The target is a Dabb family protein from a Bacteroidales bacterium.

Target sequence: MVRYCVMWKFKPSDGKTSKELAEDVKEKYESLLGLVPGLKSIEVGVNRNEGKTSYDAVMLADFDNWEALAAYKADTLRGNVIQYVKTIAEVRAKVEYER

Starting nanobody, numbered sequentially along its chain: QVQLVESGGGVVQPGRSLRLSCAASGSISSIDLMGWYRQAPGKQRELVASIRIASGITNYADSVKGRFTISRDNSKNTMYLQMNSLKPEDTAVYYCYAVEFSRSGGTIQIKDVYWGQGTQVTVSS

A model of the two together, with the target as the first chain:
């Protein structure tokens, strides 16, 4: 099992706060479950804490193996979500590991 | 256990329409997502369309957008795929699938995935 973790900080845009954007991102990523082969579990947490070192959201996703994670990164449905996130994300960080 | 039975496949000329059906039976109250995959000879199985059971939100592969429509009849536990403007490239075995999720705190995970046996669609002149 491989876990892929991504954190974002969003810049307010299109009349939405960073928190509202985080909720939009949560819905878009969680909707990939059952549509992307090898994606076994997902959670997007929206940060309720505010502060200059706080990120706005985190995605925690589990995959069967490294091959499944690689296929996810190349998936078209995931690609559409990334295109959207790129328009609103200020900062992105990630960690990938075996569990 | 969930059982899925596809029907409505056949041989048609390019530009014509077909309607596929997927009848679900068994422990279906816990199904969260249904849809269609297809597999052409020598190719990997690919997603065609999906529908979320509670919300009705749909998703489509780019190759079928504007031509195919997925829908569901809740009273009959049946999902449909209306396939219009069929092309030779749509020739494949079409598989119905269903997914059951489980939730633990904020985490959503695949509990079970169910597949039908497939129905052949052939588009040729």
């Amino acid at each position: 099992m491989v876990r892929y973790c991504v954190m974002w900080k969003f810049k307010p845009s299109d009349g939405k706060t960073s928190k509202e954007l985080a909720e939009d991102v949560k819905e878009k990523y969680e909707s990939l479950l059952g549509l992307v082969p090898g994606l076994k579990s997902i959670e997007v947490g929206v940060n309720r804490n505010e502060g200059k070192t706080s990120y706005d959201a985190v995605m925690l996703a589990d995959f069967d193996n490294w091959e499944a994670l690689a296929a996810y990164k190349a998936d078209t449905l995931r690609g559409n979500v990334i295109q959207y996130v790129k328009t609103i994300a200020e900062v992105r960080a990630k960690v990938e590991y075996e569990r | 256990q969930v059982q899925l039975v596809e029907s409505g496949g056949g041989v048609v000329q390019p530009g014509r329409s077909l309607r596929l059906s997927c009848a679900a039976s068994g422990s279906i109250s816990s199904i969260d997502l249904m849809g269609w995959y297809r597999q052409a000879p020598g190719k990997q199985r690919e997603l065609v369309a999906s529908i979320r059971i509670a919300s009705g939100i749909t998703n489509y592969a780019d190759s079928v957008k504007g031509r195919f429509t997925i829908s569901r009849d809740n009273s009959k536990n049946t999902m449909y795929l209306q396939m219009n403007s069929l092309k030779p490239e749509d020739t494949a075995v079409y598989y119905c699938y269903a997914v059951e999720f489980s939730r633990s705190g904020g985490t959503i995970q695949i509990k079970d995935v169910y597949w039908g046996q497939g129905t052949q669609v052939t588009v040729s002149s």

All structures and binding effects described here are computed predictions, not experimental measurements.

Is binding lost with p.Arg52Tyr/p.Phe101Tyr/p.Ile110Asp? Yes, predicted binding declines sharply. In the starting nanobody, Arg52 of CDR2 hydrogen-bonds to the backbone of target Ser31 and Leu33. In CDR3, Phe101 rests against target Leu33 and Gly34, while Ile110 meets target Leu33 and pairs backbones with Lys40. The variant cannot be placed reliably on the target. A charged aspartate beside a leucine is a plausible problem, but the mutations' effects cannot be separated. The starting design remains the parent sequence, the best so far, against which variants are compared.

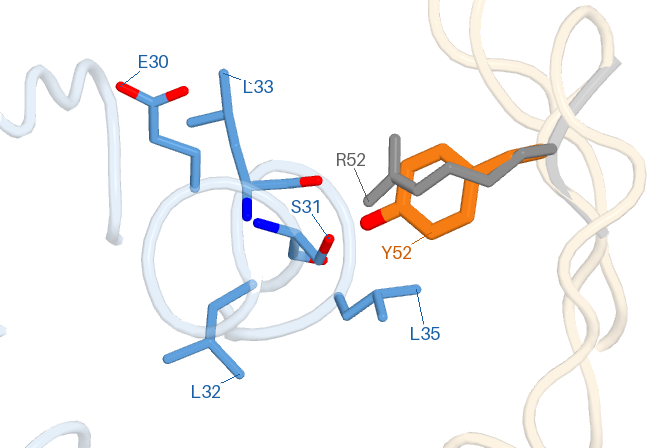
The p.Arg52Tyr site near target Ser31 and Leu33, with the variant overlaid on the earlier pose, the old side chain gray, the new one orange and target residues blue. Only one of the repeated predictions is pictured each time, with dashes for its possible hydrogen bonds; the text follows the consensus of the predictions, so the two can differ.

Is p.Leu33Val deleterious to binding of the target? No, it is predicted to be neutral. The nanobody's Leu33, in CDR1, lies against target Gly34 and Leu35, which the shorter valine only grazes. Binder Arg52 loses its bond to target Leu33, but binder Tyr37 gains one to the Leu35 backbone and Val99 settles against Gly34. These shifts may offset one another, and the parent sequence stays.

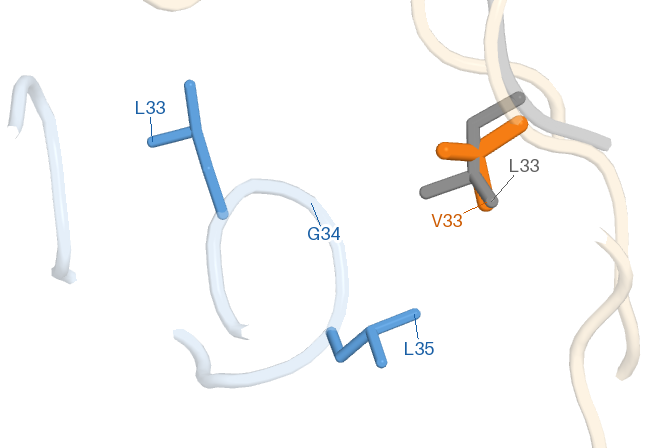
The p.Leu33Val site with target Leu33, Gly34 and Leu35.

Assume p.Ile108Leu were introduced. Is binding to the target predicted to drop? Yes, it is predicted to drop. Ile108 in CDR3 contacts target Glu30 and Leu33 and forms a backbone hydrogen bond with the strand residue Ile42. Leucine keeps all but the Glu30 contact. Elsewhere, binder Arg103 gains a salt bridge to Glu30 but approaches the like-charged target Lys26. The two isomers are similarly hydrophobic, so shape probably matters here. Isoleucine is retained.

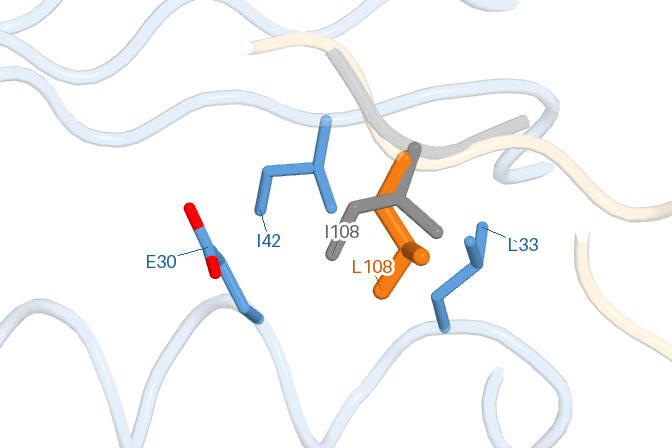
The p.Ile108Leu site with target Glu30, Leu33 and Ile42.

Is the interaction with the target likely to be reinforced by p.Arg52Thr? No, it is likely left as is. Arginine reaches from CDR2 to the backbone of target Ser31 and Leu33, whereas the short threonine makes no lasting contact. Those hydrogen bonds apparently bring little net benefit, perhaps because holding a long, charged side chain in place has its own cost. The parent sequence is unchanged.

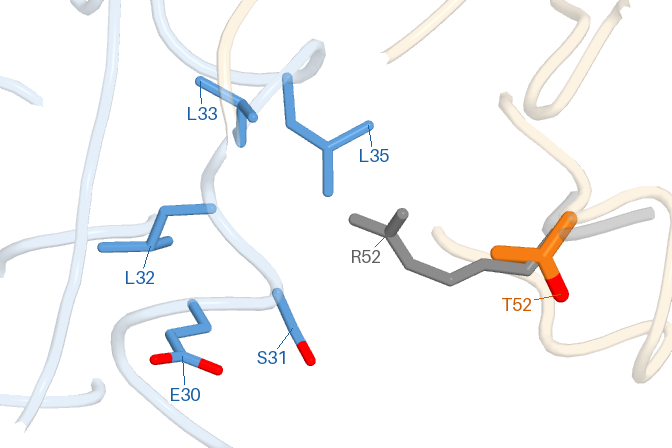
The p.Arg52Thr site with target residues Glu30 through Leu33, and Leu35.

Is binding lost with p.Ser50Gly? No, the model predicts a gain. Serine and glycine at this CDR2 position both only brush target Leu35. Framework Leu47, however, now reaches target Leu77, while binder Arg52 loses its bond to target Leu33 and Phe101 leaves Gly34. Removing the side chain may let the surfaces settle together differently, although the contacts give no clear explanation. This variant becomes the parent sequence.

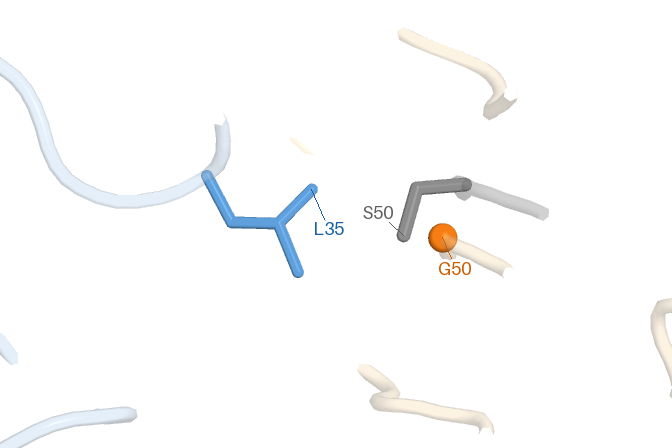
The p.Ser50Gly site with target Leu35.

Is p.Ile31Leu/p.Phe101Tyr/p.Ser102Leu deleterious to binding of the target? No, it is predicted to be advantageous. Binder positions 31 in CDR1 and 102 in CDR3 have no steady hold on the target before or after. Tyr101 keeps the ring against target Leu33 and adds a hydrogen bond to that residue's backbone. Binder Ile110 gains contact with target Gly34 but loses its backbone pairing with Lys40. The tyrosine hydroxyl is a tempting explanation, though its contribution is not isolated. All three mutations are carried forward.

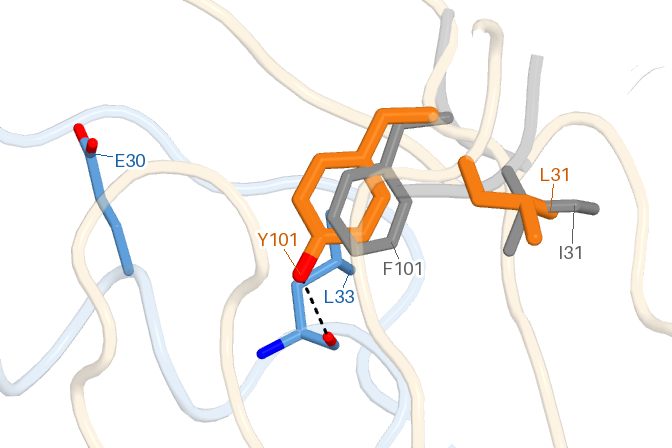
The p.Phe101Tyr and p.Ile31Leu sites, with target Glu30 and Leu33.

Assume p.Gln109Trp were introduced. Is binding to the target predicted to drop? Yes, it is predicted to drop steeply. Gln109 in CDR3 lies against the target's strand residue Ser41, and so does tryptophan. The contacts therefore do not explain the loss. A bulky, rigid ring may be harder to accommodate along this strand than a flexible polar chain. Glutamine stays.

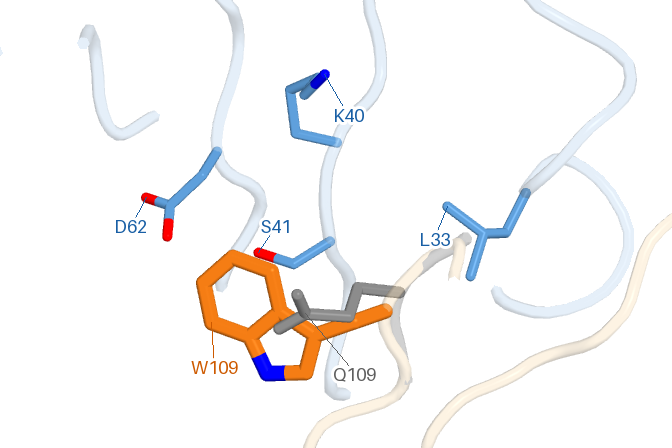
The p.Gln109Trp site with target Leu33, Lys40, Ser41 and Asp62.

Is the interaction with the target likely to be reinforced by p.Leu33Phe? No, it is likely undermined, and severely. Phenylalanine in CDR1 keeps leucine's contact with target Leu35 but loses Gly34. In CDR2, Arg52 gives up a bond to the target's Glu30 backbone, and Asn59 lets go of target Ser31 and Leu77. Since the smaller valine is tolerated, the ring may be too large, disturbing the neighboring contacts. The mutation is dropped.

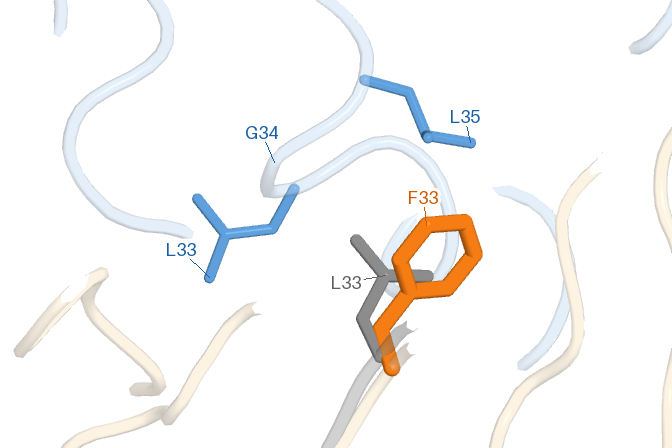
The p.Leu33Phe site with target Leu33, Gly34 and Leu35.

Is binding lost with p.Thr107Lys? No, it is predicted to be preserved. Thr107 in CDR3 hydrogen-bonds to target Glu43. Lysine might be expected to form a salt bridge with that acid, but it leans against target Ser41 instead. The exchange seems roughly even, suggesting that the threonine's bond is replaceable. The parent sequence keeps Thr107.

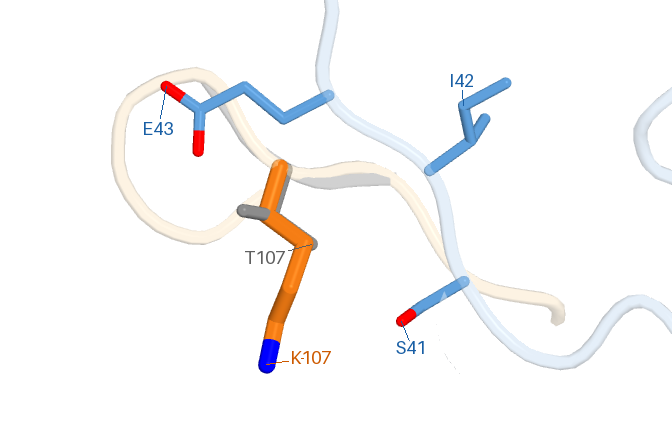
The p.Thr107Lys site with target Ser41, Ile42 and Glu43.

Is p.Leu33Ile/p.Tyr101Phe/p.Gln109Glu deleterious to binding of the target? Yes, it is predicted to be deleterious. Binder Ile33 still meets target Gly34 and Leu35, and Glu109 still meets Ser41. Phe101 stays against target Leu33 but has no hydroxyl to bond with its backbone. Among other shifts, binder Ile57 leaves target Glu27 and Asn59 loses its bond to Ser31. The missing hydroxyl may contribute, but so may the other mutations. None is kept.

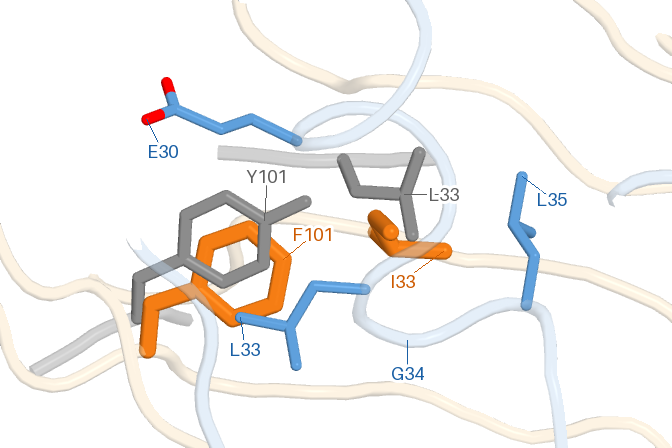
The p.Leu33Ile and p.Tyr101Phe sites with target Glu30, Leu33, Gly34 and Leu35.

Assume p.Val99Ile/p.Gly106Asn/p.Ile110His were introduced. Is binding to the target predicted to drop? Yes, a large drop is predicted. In the parent sequence's CDR3, Val99 skims target Gly34, Gly106 skims Glu30, Ile42 and Glu43, and Ile110 sits against target Leu33 and Gly34. The variant has no dependable bound pose. Added bulk, lost glycine flexibility or a polar histidine at a hydrophobic contact could each be responsible. The parent sequence stands.

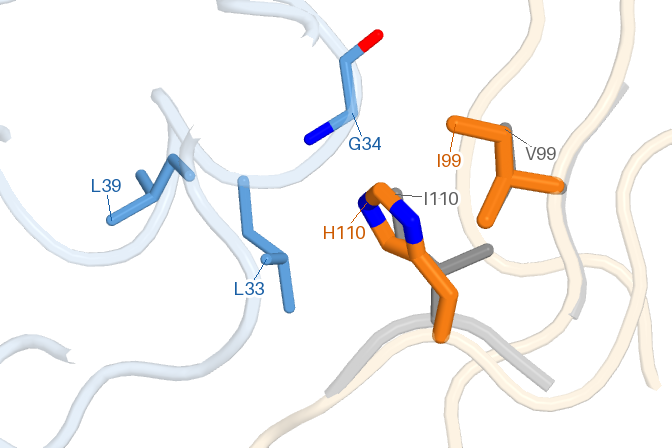
The p.Ile110His and p.Val99Ile sites with target Leu33, Gly34 and Leu39.

Is the interaction with the target likely to be reinforced by p.Tyr101Phe/p.Gly106Arg/p.Thr107Arg? No, it is likely to be badly undermined. Arg106 lies against target Glu43, which glycine only skimmed. Arg107 replaces threonine's hydrogen bond with salt bridges to target Glu43 and Asp62 and a bond to Ser41, but comes near the like-charged target Arg3. Phe101 lacks the bond to target Leu33, and binder Arg52, Asn59 and Ile108 also lose contacts. The new charge pairs apparently cannot cover the combined costs, and the variant is set aside.

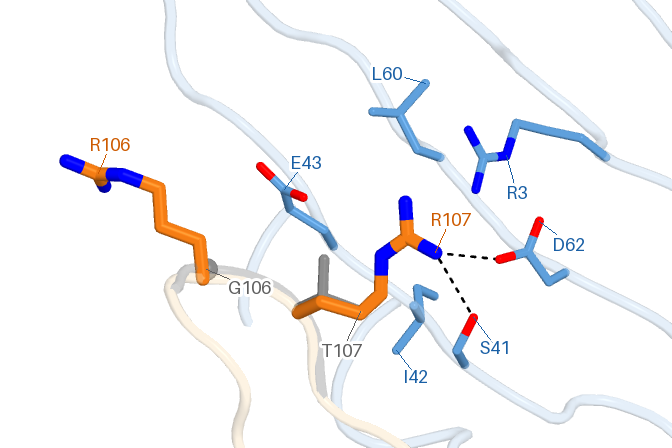
The p.Thr107Arg and p.Gly106Arg sites with target Arg3, Ser41, Glu43 and Asp62.

Is binding lost with p.Val99Gln? Yes, predicted binding declines greatly. Glutamine in CDR3 presses against target Gly34, which valine only brushes. Binder Ile110 meanwhile leaves Gly34 and regains its backbone bond with target Lys40, while Ile108 loses side-chain contact with target Ile42 and Asn59 its bond to Ser31. The longer side chain may crowd this spot and shift the loop. Val99 is retained.

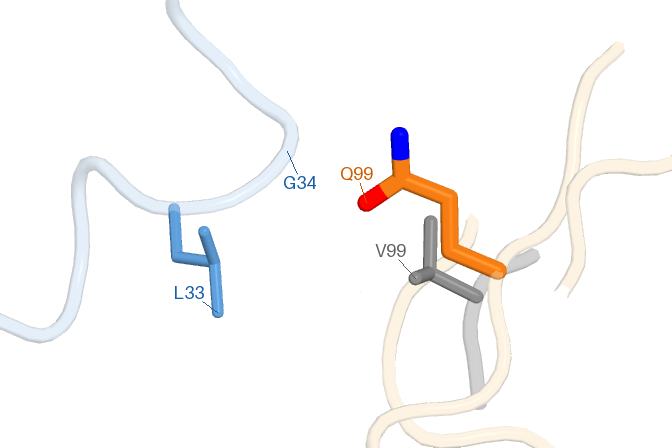
The p.Val99Gln site with target Leu33 and Gly34.

Is p.Ile108Gln deleterious to binding of the target? Yes, it is predicted to be highly deleterious. The backbone bond to target Ile42 survives, but glutamine loses isoleucine's close fit against target Glu30, Leu33 and Ile42. Hydrogen bonds gained elsewhere, including one from framework Asp62 to target Asn80, come with other losses. Together with the leucine variant, this suggests that position 108 needs both hydrophobicity and a particular shape. Isoleucine stays.

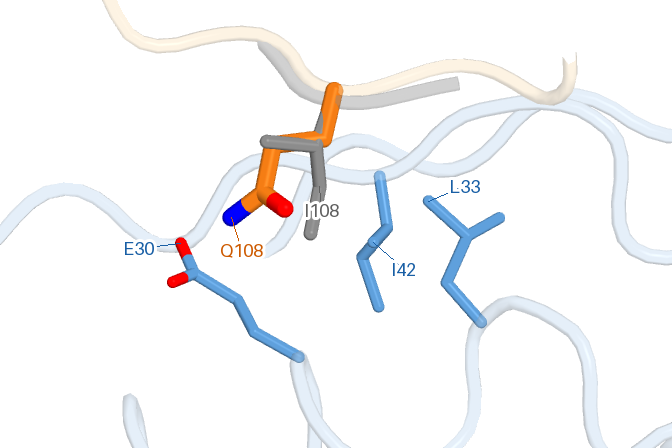
The p.Ile108Gln site with target Glu30, Leu33 and Ile42.

Assume p.Arg52Thr were introduced into the current parent sequence. Is binding to the target predicted to drop? No, it is predicted to rise. Arginine here bonds to the target's Glu30 backbone and touches Ser31. Threonine gives up the bond but stays against Ser31, a contact it lacked in the starting background, where the same mutation is neutral. The mutations adopted since then may have brought this part of CDR2 within reach of a compact side chain. The variant becomes the parent sequence.

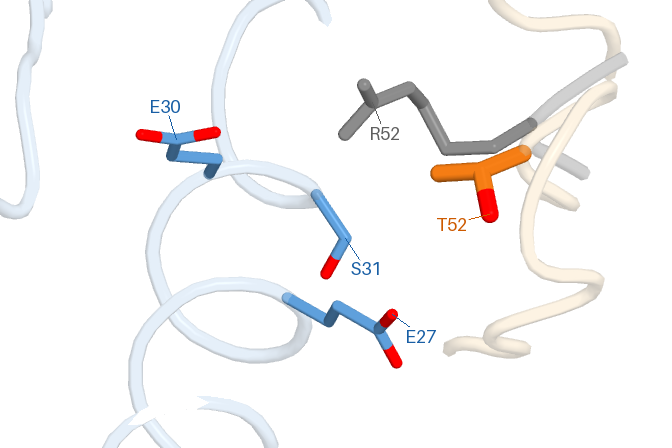
The p.Arg52Thr site with target Glu27, Glu30 and Ser31.

Is the interaction with the target likely to be reinforced by p.Ile110Val? No, it is likely to stay much the same. Valine keeps isoleucine's contact with target Leu33 but no longer reaches Gly34, and binder Tyr97 also loses its snug fit against Gly34. The hydrophobic contact with target Leu33 may be what matters most at this CDR3 position. Ile110 is kept.

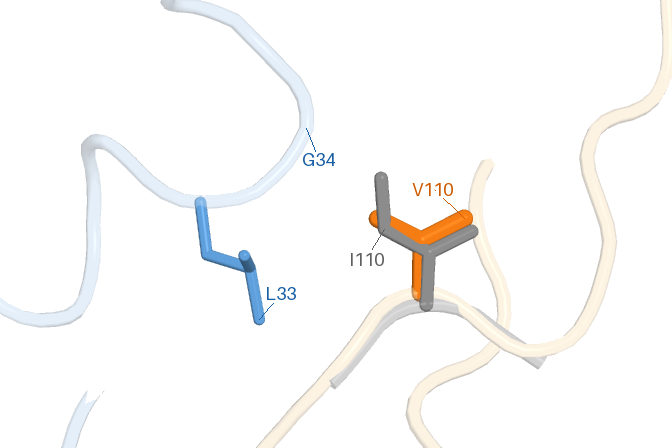
The p.Ile110Val site with target Leu33 and Gly34.

Which design comes out best? It is the one carrying p.Ile31Leu/p.Ser50Gly/p.Arg52Thr/p.Phe101Tyr/p.Ser102Leu, which has a confidently modelled interface and is predicted to bind far better than the starting nanobody.

Its sequence is: QVQLVESGGGVVQPGRSLRLSCAASGSISSLDLMGWYRQAPGKQRELVAGITIASGITNYADSVKGRFTISRDNSKNTMYLQMNSLKPEDTAVYYCYAVEYLRSGGTIQIKDVYWGQGTQVTVSS

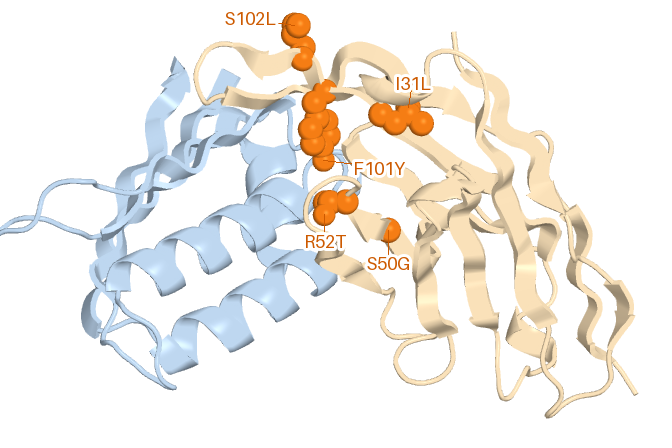
The final complex, with the target pale blue, the nanobody pale orange and side chains that differ from the start as orange spheres.

What does this target want from a binder? The predictions favor close coverage of its Leu33, Gly34 and Leu35 loop by well-sized hydrophobic side chains. Binder position 108 does best with isoleucine, which fits against target Glu30, Leu33 and Ile42 while its backbone pairs with the strand. Position 110 accepts isoleucine or valine, and position 33 leucine or valine. Binder Tyr97 and Tyr101 hydrogen-bond to the loop's backbone, though neither is tested alone in a way that shows its worth. Binder Leu47 and Asn59 cover target Leu35 and Leu77, and small residues are favored nearby: glycine at 50 and, in the improved background, threonine at 52. Along the target's strand, position 107 takes threonine or lysine, and glutamine serves at 109.

The predictions argue against phenylalanine at binder position 33, tryptophan at 109, glutamine at 99 or 108, and even leucine at 108. Aspartate or histidine at 110 and arginines at 106 and 107 are also suspect, although they appear only alongside other mutations. Overall, a snug fit around the target loop is favored over added bulk or extra charge pairs.